Side-chain choices in a minibinder against the probable polysaccharide deacetylase PdaA

How can a small helical protein fit a surface where glycines and alanines offer little to grip, and larger hydrophobic side chains lie among charged ones? This site on the probable polysaccharide deacetylase PdaA, from Pseudomonadota, poses that problem: nonpolar surface must be covered without leaving buried polar groups unpaired. All structures and outcomes here are predictions, with no affinity measurements behind them.

Target sequence: MLVRLTFDDGPGPSTPDLLDVLRDASCRASFFLLGGNLAAGWEVAVRMAREGHVLGNHTCSHARAGELPQAGLAAEIEATDALIRKVYMDAGLKPPASIPLRLPYGVQPEDPRVRVLEGLGRESLGWTLILDDWHRPQPAPDVLLASIEQHVEKQGRAGQDVLLCLHDGSRHREARPATVETVRRLLVDPHLRTLVRKSGPAGIP

Starting binder, 79 residues: HSLKELIAVLLANLEGEQYTKFVEGLVKYKGDEKKLEKYVASQMEEFISSGQAKEQGFSDKEIKDLKKNLKELQKAAAQ

Co-folded model of the target and the binder:
């Protein structure tokens, strides 16, 4: 059973500290980036790519299902893809053939955004657990870590892997210090650290 | 990359009818890079000069950075 780390809504003010934690643990993760955050966070995104993390698309505006016209959602995905490819090139890397995508707020049954994705040849990556680290205020790190531990135990009994959805930023570029501390504790925990996938194939979360 | 950055900023911060109209312009000028550059530059210039950037919470430093990117885009559009 493996645990994989993914982060939505970056880059943000906490992302550099998160990257330090991941580097110190020799851990690579996937980051689903907001296009609207890339101008201010450009050098942080370049660092993500340079340090071997996977960069994914989280749209630009973080809109909910039904909030955008279809052409608007398509434009957001295309603009963010283009920026991500440029980030890889600025990092001295060849952009991957495909960029993973995750839609904001998860995919619901009958989600009108799915049709837009089909027209673009894209799919949205889900999770097995989404954390409440986007709440205001953030839950304490021990609350977030306990949720992760409980889920890891449940999935381990079921013989299933874990794909975590955490948040290192927001559309308003808020800091996520509880997320950083939760990940630090996870990666030094004697049991949990043995389950975390430290490296993965390029382009796969 | 000034073009793509400013498109992403506008898509993230325009709302309602302005968002829809902006998207229509992106579709209209798709495939004509010079017209698209001029269009996006005009939309960013309005976003700044109308006070919308401040209303959306952009700091003075962030607006200065937007203006720098806008000048780069205007230069590219004029070539």
């Amino acid at each position: 059973m493996l645990v994989r780390l993914t982060f939505d809504d970056g880059p943000g003010p906490s992302t550099p500290d998160l990257l330090d934690v991941l580097r110190d643990a020799s851990c690579r993760a996937s980051f689903f980036l907001l296009g609207g955050n890339l101008a201010a966070g450009w050098e942080v995104a370049v660092r993500m790519a340079r340090e071997g993390h996977v960069l994914g698309n989280h749209t630009c505006s973080h809109a909910r299902a039904g909030e955008l016209p279809q052409a608007g959602l398509a434009a957001e995905i295309e603009a963010t893809d283009a920026l991500i490819r440029k980030v890889y090139m600025d990092a001295g890397l060849k952009p991957p053939a495909s960029i993973p995508l995750r839609l904001p707020y998860g995919v619901q049954p009958e989600d009108p955004r799915v049709r837009v994705l089909e027209g673009l040849g894209r799919e949205s990556l889900g999770w097995t657990l989404i954390l409440d680290d986007w709440h205001r205020p953030q839950p304490a790190p021990d609350v977030l870590l306990a949720s992760i531990e409980q889920h890891v135990e449940k999935q381990g009994r079921a013989g299933q892997d874990v794909l975590l959805c955490l948040h290192d930023g927001s559309r308003h570029r808020e800091a996520r210090p509880a997320t950083v501390e939760t990940v630090r504790r996870l990666l030094v925990d004697p049991h949990l650290r043995t389950l975390v996938r430290k490296s993965g194939p390029a382009g796969i979360p | 990359h000034s073009l793509k950055e400013l498109i992403a900023v506008l898509l993230a911060n325009l709302e309602g009818e302005q968002y829809t109209k902006f998207v229509e312009g992106l579709v209209k000028y798709k495939g004509d890079e010079k017209k698209l550059e001029k269009y996006v530059a005009s939309q960013m210039e309005e976003f700044i000069s109308s006070g919308q950037a401040k209303e959306q919470g952009f700091s003075d430093k962030e607006i200065k950075d937007l203006k720098k990117n806008l000048k780069e885009l205007q230069k590219a559009a004029a070539q």

Each round mutates the parent sequence, meaning the best design so far, and is judged against it. Mutations always refer to the binder.

Round 1. Problem: What do A12Q and Y19K do together? Solution: They are predicted to be severely damaging. In the parent, binder Ala12 makes a backbone hydrogen bond to target Arg171, while binder Tyr19 lies against target Leu68, Pro69 and Gly72 and hydrogen-bonds to Glu76 and the Gly72 backbone. The variant cannot be placed reliably, and neither mutation can be blamed alone.

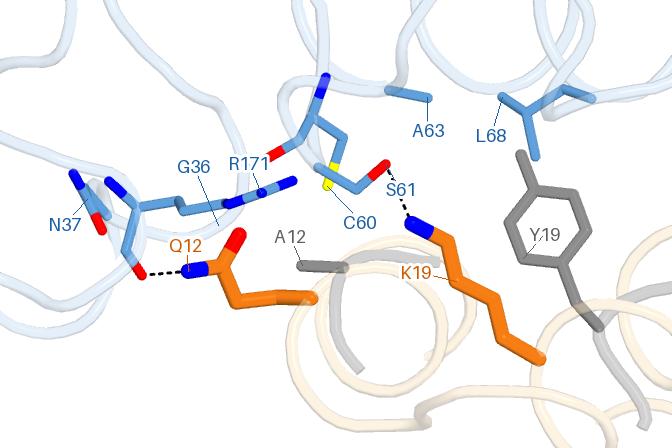
Y19K and A12Q, with old side chains gray, new ones orange, and target residues including Cys60, Leu68 and Arg171 blue. Dashes in these pictures mark polar contacts in a single prediction; the text follows the consensus of the predictions, so the two can differ.

Round 2. Problem: How does L11F, in helix 1, fare? Solution: It is far inferior by the score. Binder Leu11 nestles against target Cys60, Ala75 and Glu76, whereas phenylalanine yields no dependable binding geometry. A rigid ring may not fit this space.

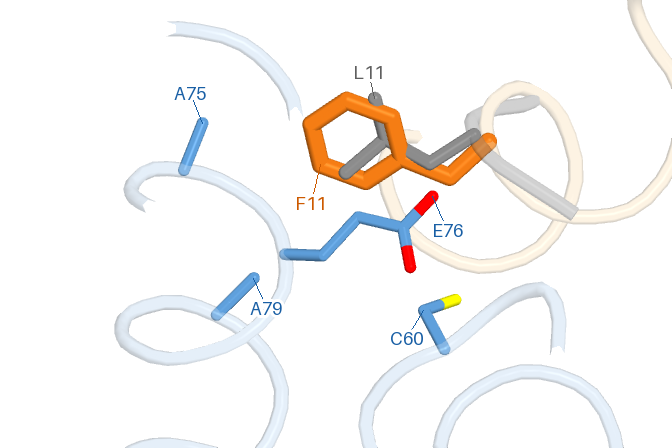
L11F beside target Cys60, Ala75, Glu76 and Ala79.

Round 3. Problem: What follows from I7M, also in helix 1? Solution: Affinity is expected to fall sharply. Binder Ile7 only grazes target Ala79, yet methionine leaves the binder's placement uncertain. So slight a contact does not explain the loss.

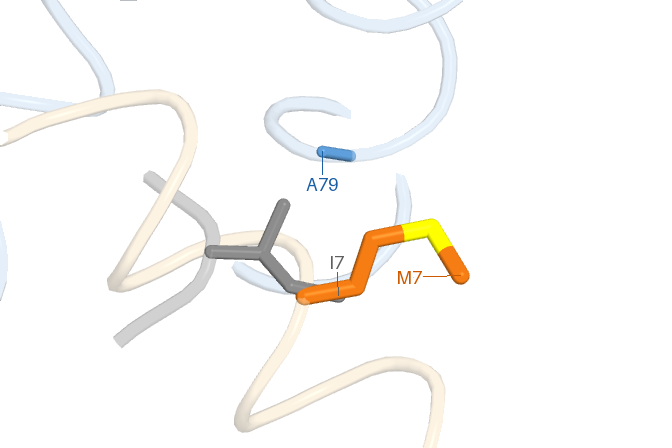
I7M beside target Ala79.

Round 4. Problem: How does T20N, in helix 2, compare? Solution: It is predicted to be advantageous and joins the parent sequence. Both side chains merely brush target Pro69. Elsewhere, binder His1 gains contact with target Trp42, and binder Ala12 with target Cys60, so the benefit may come indirectly from a small change in seating.

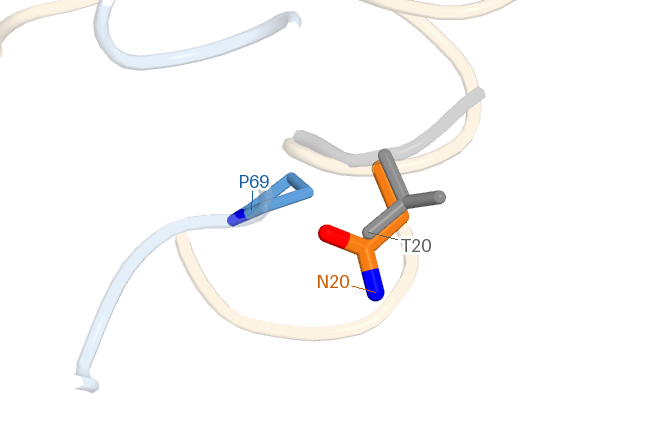
T20N beside target Pro69.

Round 5. Problem: What is the effect of the loop mutation F58Y? Solution: It is expected to reduce affinity greatly. Binder Phe58 has no persistent partner, while tyrosine leans on target Arg173. Binder Glu62 loses its salt bridge to that arginine and meets target Ala40, and binder Tyr19 leaves target Pro69. The new contact seems to displace more useful ones.

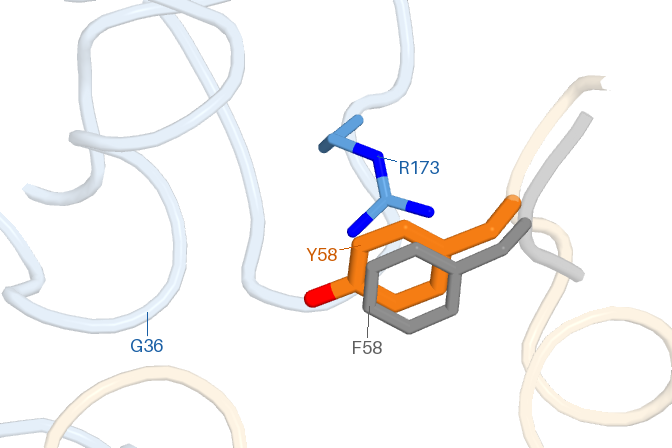
F58Y with target Gly36 and Arg173.

Round 6. Problem: What comes of pairing L6V in helix 1 with Q52R in helix 4? Solution: The pair is superior by the score, and both are carried forward. Neither position touches the target consistently before or after, so contacts explain nothing here, and the credit cannot be divided.

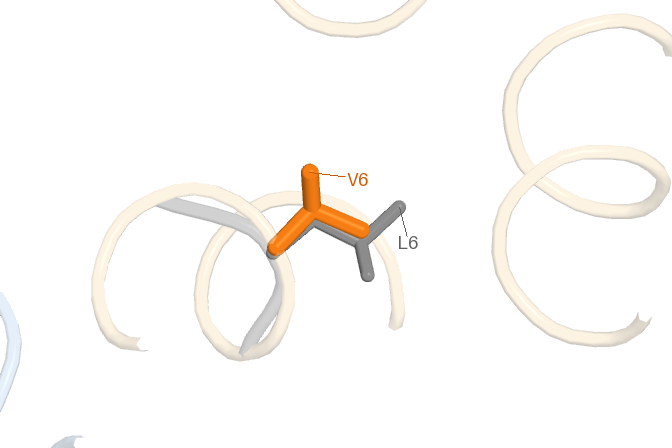
L6V, with no target residue near enough to draw.

Round 7. Problem: How does L11M compare with the parent sequence? Solution: It is predicted to be very damaging. Methionine keeps leucine's contacts with target Cys60, Ala75 and Glu76, and binder Glu5 reaches target Leu83, but binder Tyr19 loses its hydrogen bond to the target's Gly72 backbone. As with phenylalanine, hydrophobicity apparently cannot substitute for leucine's shape.

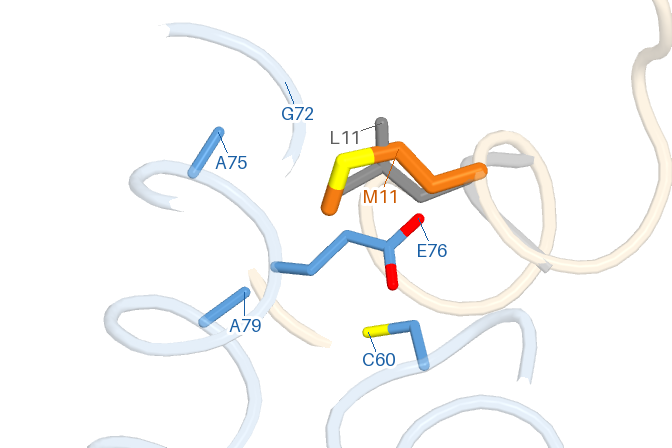
L11M among target Cys60, Gly72, Ala75 and Glu76.

Round 8. Problem: What happens when H1L, at the N-terminus, accompanies L11Y? Solution: A large reduction in affinity is expected. The parent's His1 rests on target Trp42 and Lys86, and its Leu11 on target Cys60, Ala75 and Glu76; the variant has no trustworthy bound arrangement. Earlier rounds cast suspicion on binder Tyr11, although H1L may contribute.

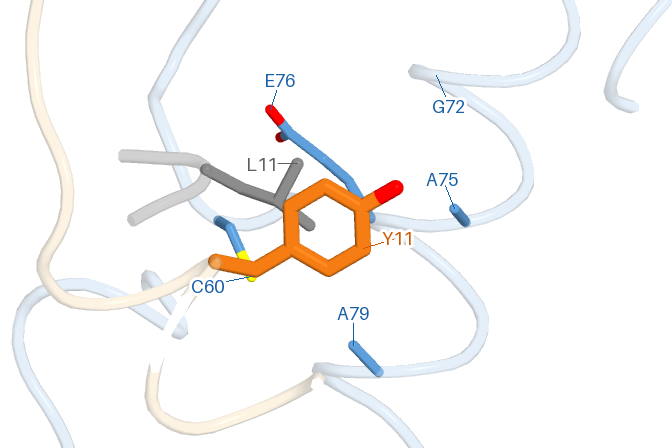
L11Y among target Cys60, Ala75, Glu76 and Ala79.

Round 9. Problem: How do H1D and A12Y fare together? Solution: By the score, they are far inferior. Binder Tyr12 spreads beyond alanine's partners, target Cys60 and Arg171, to Gly36 and Ser61. However, binder Asp1 loses target Trp42 and scarcely reaches Lys86, while binder Lys4, Ala8 and Leu11 lose target Leu83, Gly35 and Cys60, respectively. The pair may shift helix 1 out of its seat.

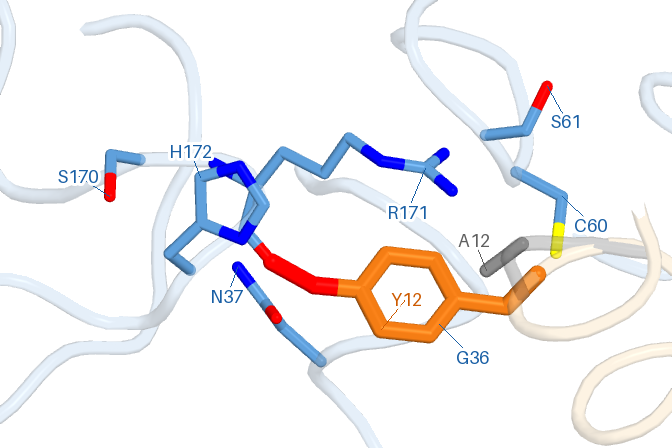
A12Y with target Gly36, Cys60, Ser61 and Arg171.

Round 10. Problem: What does Y19V do in helix 2? Solution: It is predicted to be severely damaging. Valine lacks both the ring that covers target Leu68, Pro69 and Gly72 and the hydroxyl available to Gly72 and Glu76. No convincing complex emerges, suggesting that binder Tyr19 is an anchor.

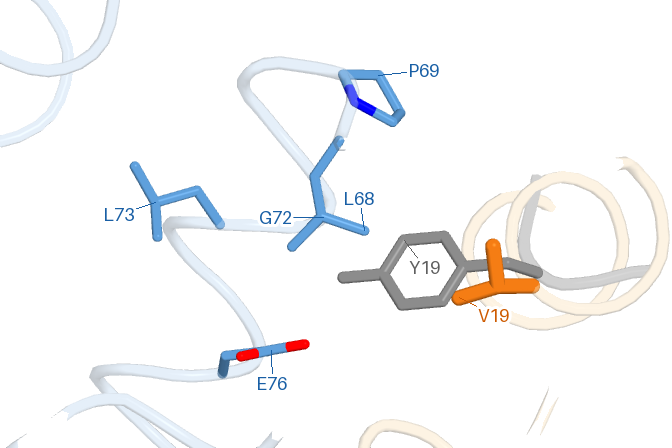
Y19V facing target Leu68, Pro69, Gly72 and Glu76.

Round 11. Problem: What is the outcome of F58W? Solution: It is predicted to be tolerated, without clear gain, and is not kept. Binder Phe58 now skims target Arg173, and tryptophan lies more fully against it. Unlike tyrosine, it leaves the salt bridge from binder Glu62 intact, which may account for the difference.

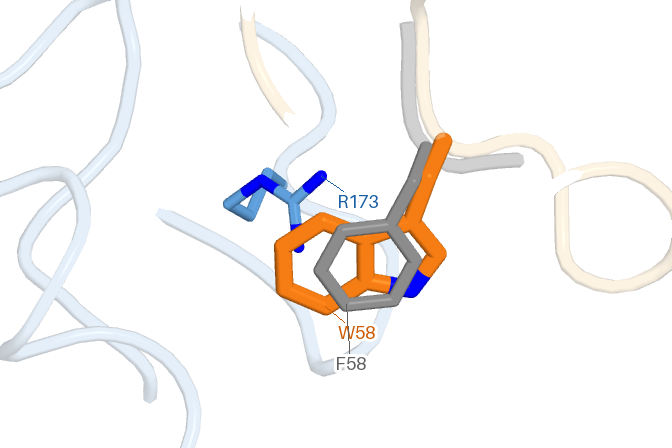
F58W beside target Arg173.

Round 12. Problem: How does the design respond to A8L in helix 1? Solution: The mutation is expected to reduce affinity. Binder Ala8 sits against target Gly35, and leucine also reaches Cys60, Ala79 and Leu83. Although binder Lys4 and Glu5 gain contacts too, binder Leu11 and Ala12 lose target Cys60, and binder Tyr19 loses its hydrogen bond to target Gly72. The added bulk probably acts as a wedge.

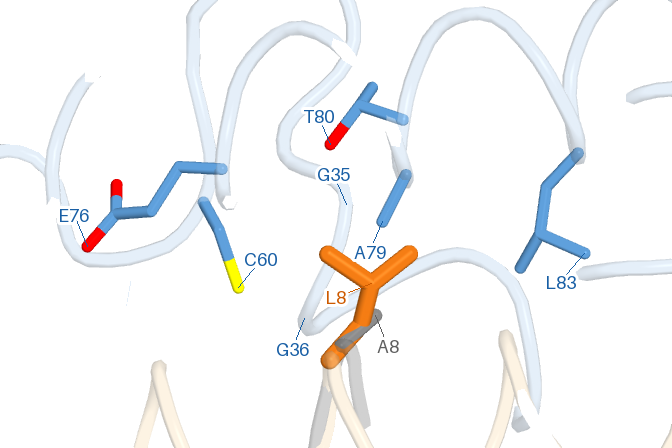
A8L among target Gly35, Cys60, Ala79 and Leu83.

Round 13. Problem: What does E5L, in helix 1, change? Solution: It is expected to enhance affinity and enters the parent sequence. Binder Glu5 touches target Ala39, whereas leucine also engages Leu38, Trp42 and Leu83. This nonpolar patch plausibly prefers a side chain that covers it without the cost of stripping water from a charge.

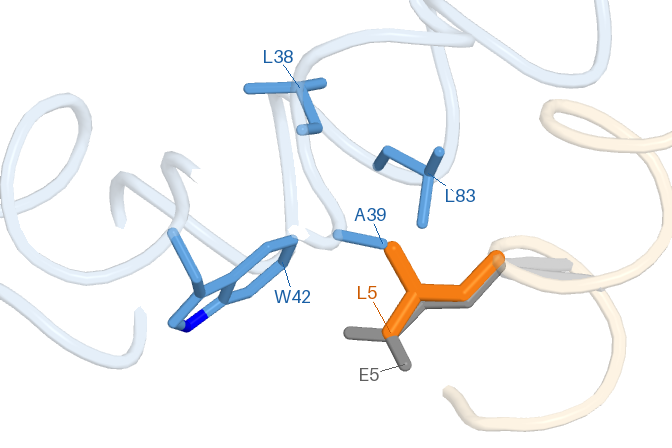
E5L with target Leu38, Ala39, Trp42 and Leu83.

Round 14. Problem: Where does L26I, in helix 2, rank? Solution: It is about level by the score, so leucine stays. Either isomer makes only glancing contact with target Ala75, consistent with a peripheral position where branching matters little.

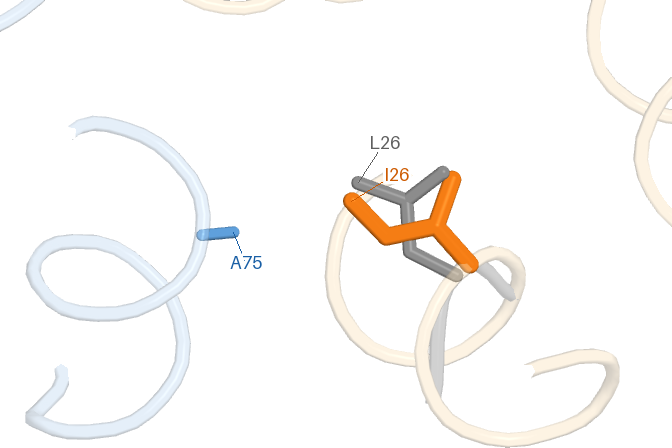
L26I beside target Ala75.

Round 15. Problem: What results from K4D with Y19H? Solution: The pair is predicted to be tolerated, with little change, and is not adopted. Binder Asp4 keeps target Leu83 but trades Ala82 for a salt bridge with Lys86. Binder His19 still contacts target Leu68 and Gly72 and hydrogen-bonds to Glu76, but loses Pro69 and the Gly72 backbone bond. Binder His1 gains a hydrogen bond to target Asp90, and binder Asn20 and Val23 settle against target Pro69 and Ala75, respectively. A polar ring may partly replace tyrosine, though these gains could mask a cost.

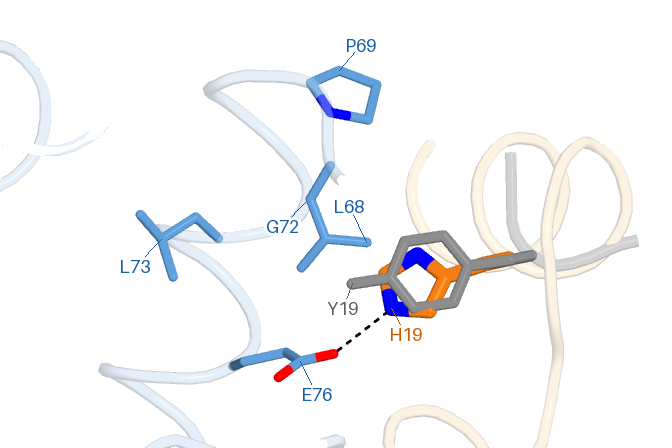
Y19H facing target Leu68, Pro69, Gly72 and Glu76.

Round 16. Problem: How do A8S and Y19S compare with the parent sequence? Solution: They are far inferior by the score. Binder Ser8 only skirts target Gly35, where alanine sits snugly, and binder Ser19 holds none of tyrosine's contacts. Losing the ring is a likely cause, given Y19V, but A8S is not tested alone.

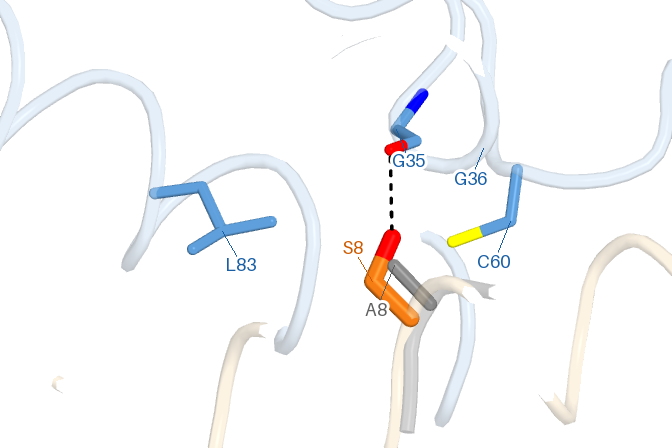
A8S near target Gly35, Gly36, Cys60 and Leu83.

Round 17. Problem: What does A12D do alongside E62Y in helix 5? Solution: The combination is predicted to be highly damaging. In this parent, binder Ala12 touches target Cys60 and binder Glu62 pairs with target Arg173; the variant has no reliable placement. Burying a new charge, removing the salt bridge, or both could be responsible.

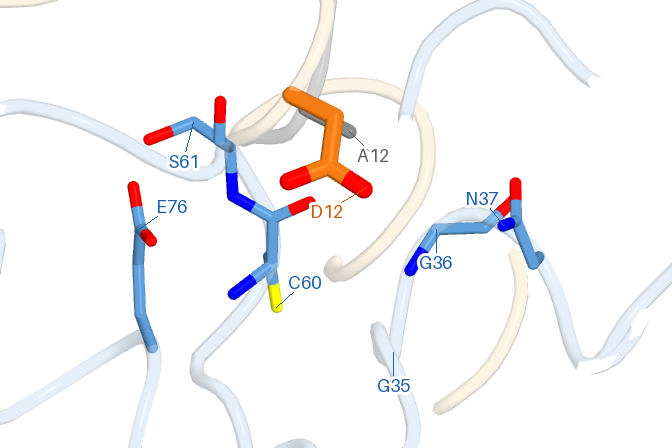
A12D, laid onto the earlier design's pose, near target Gly36, Cys60 and Glu76.

The best design overall is that of round 13, carrying E5L, L6V, T20N and Q52R. It is far superior to the start by the score, and its interface is predicted with confidence.

Final sequence: HSLKLVIAVLLANLEGEQYNKFVEGLVKYKGDEKKLEKYVASQMEEFISSGRAKEQGFSDKEIKDLKKNLKELQKAAAQ

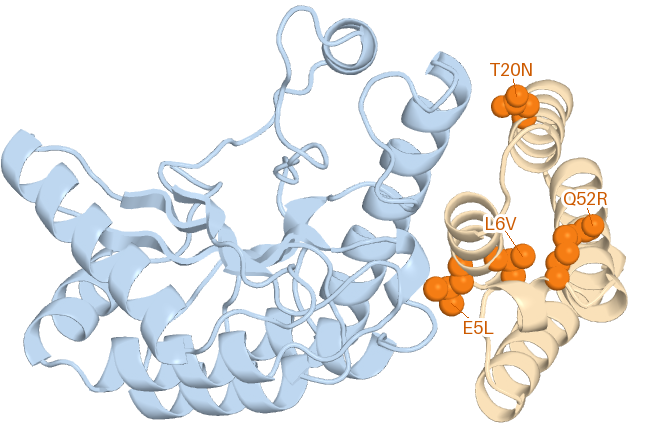
The whole final complex, with the target pale blue, the binder pale orange, and side chains that differ from the start as orange spheres.

What does this target want from a binder? The predictions favor an interface carried by helices 1 and 2. On helix 1, they favor Leu5 for the target's hydrophobic patch around Trp42 and Leu83, and Leu11 against target Cys60, Ala75 and Glu76. Alanine suits binder positions 8 and 12, close to target Gly35 and Cys60, although position 12 is varied only in pairs. On helix 2, they favor a hydrogen-bonding ring at position 19 facing target Gly72 and Glu76: tyrosine, or histidine when accompanied by K4D. Binder His1, Lys4 and Val23 add supporting contacts, and an acidic residue at binder position 62 appears useful opposite target Arg173.

The predictions disfavor aromatics or methionine at binder position 11, methionine at 7, bulk at 8 and probably 12, loss of the ring at 19, and tyrosine at 58. Across these models, extra contact is a poor trade when it loosens the interactions already holding the binder in place.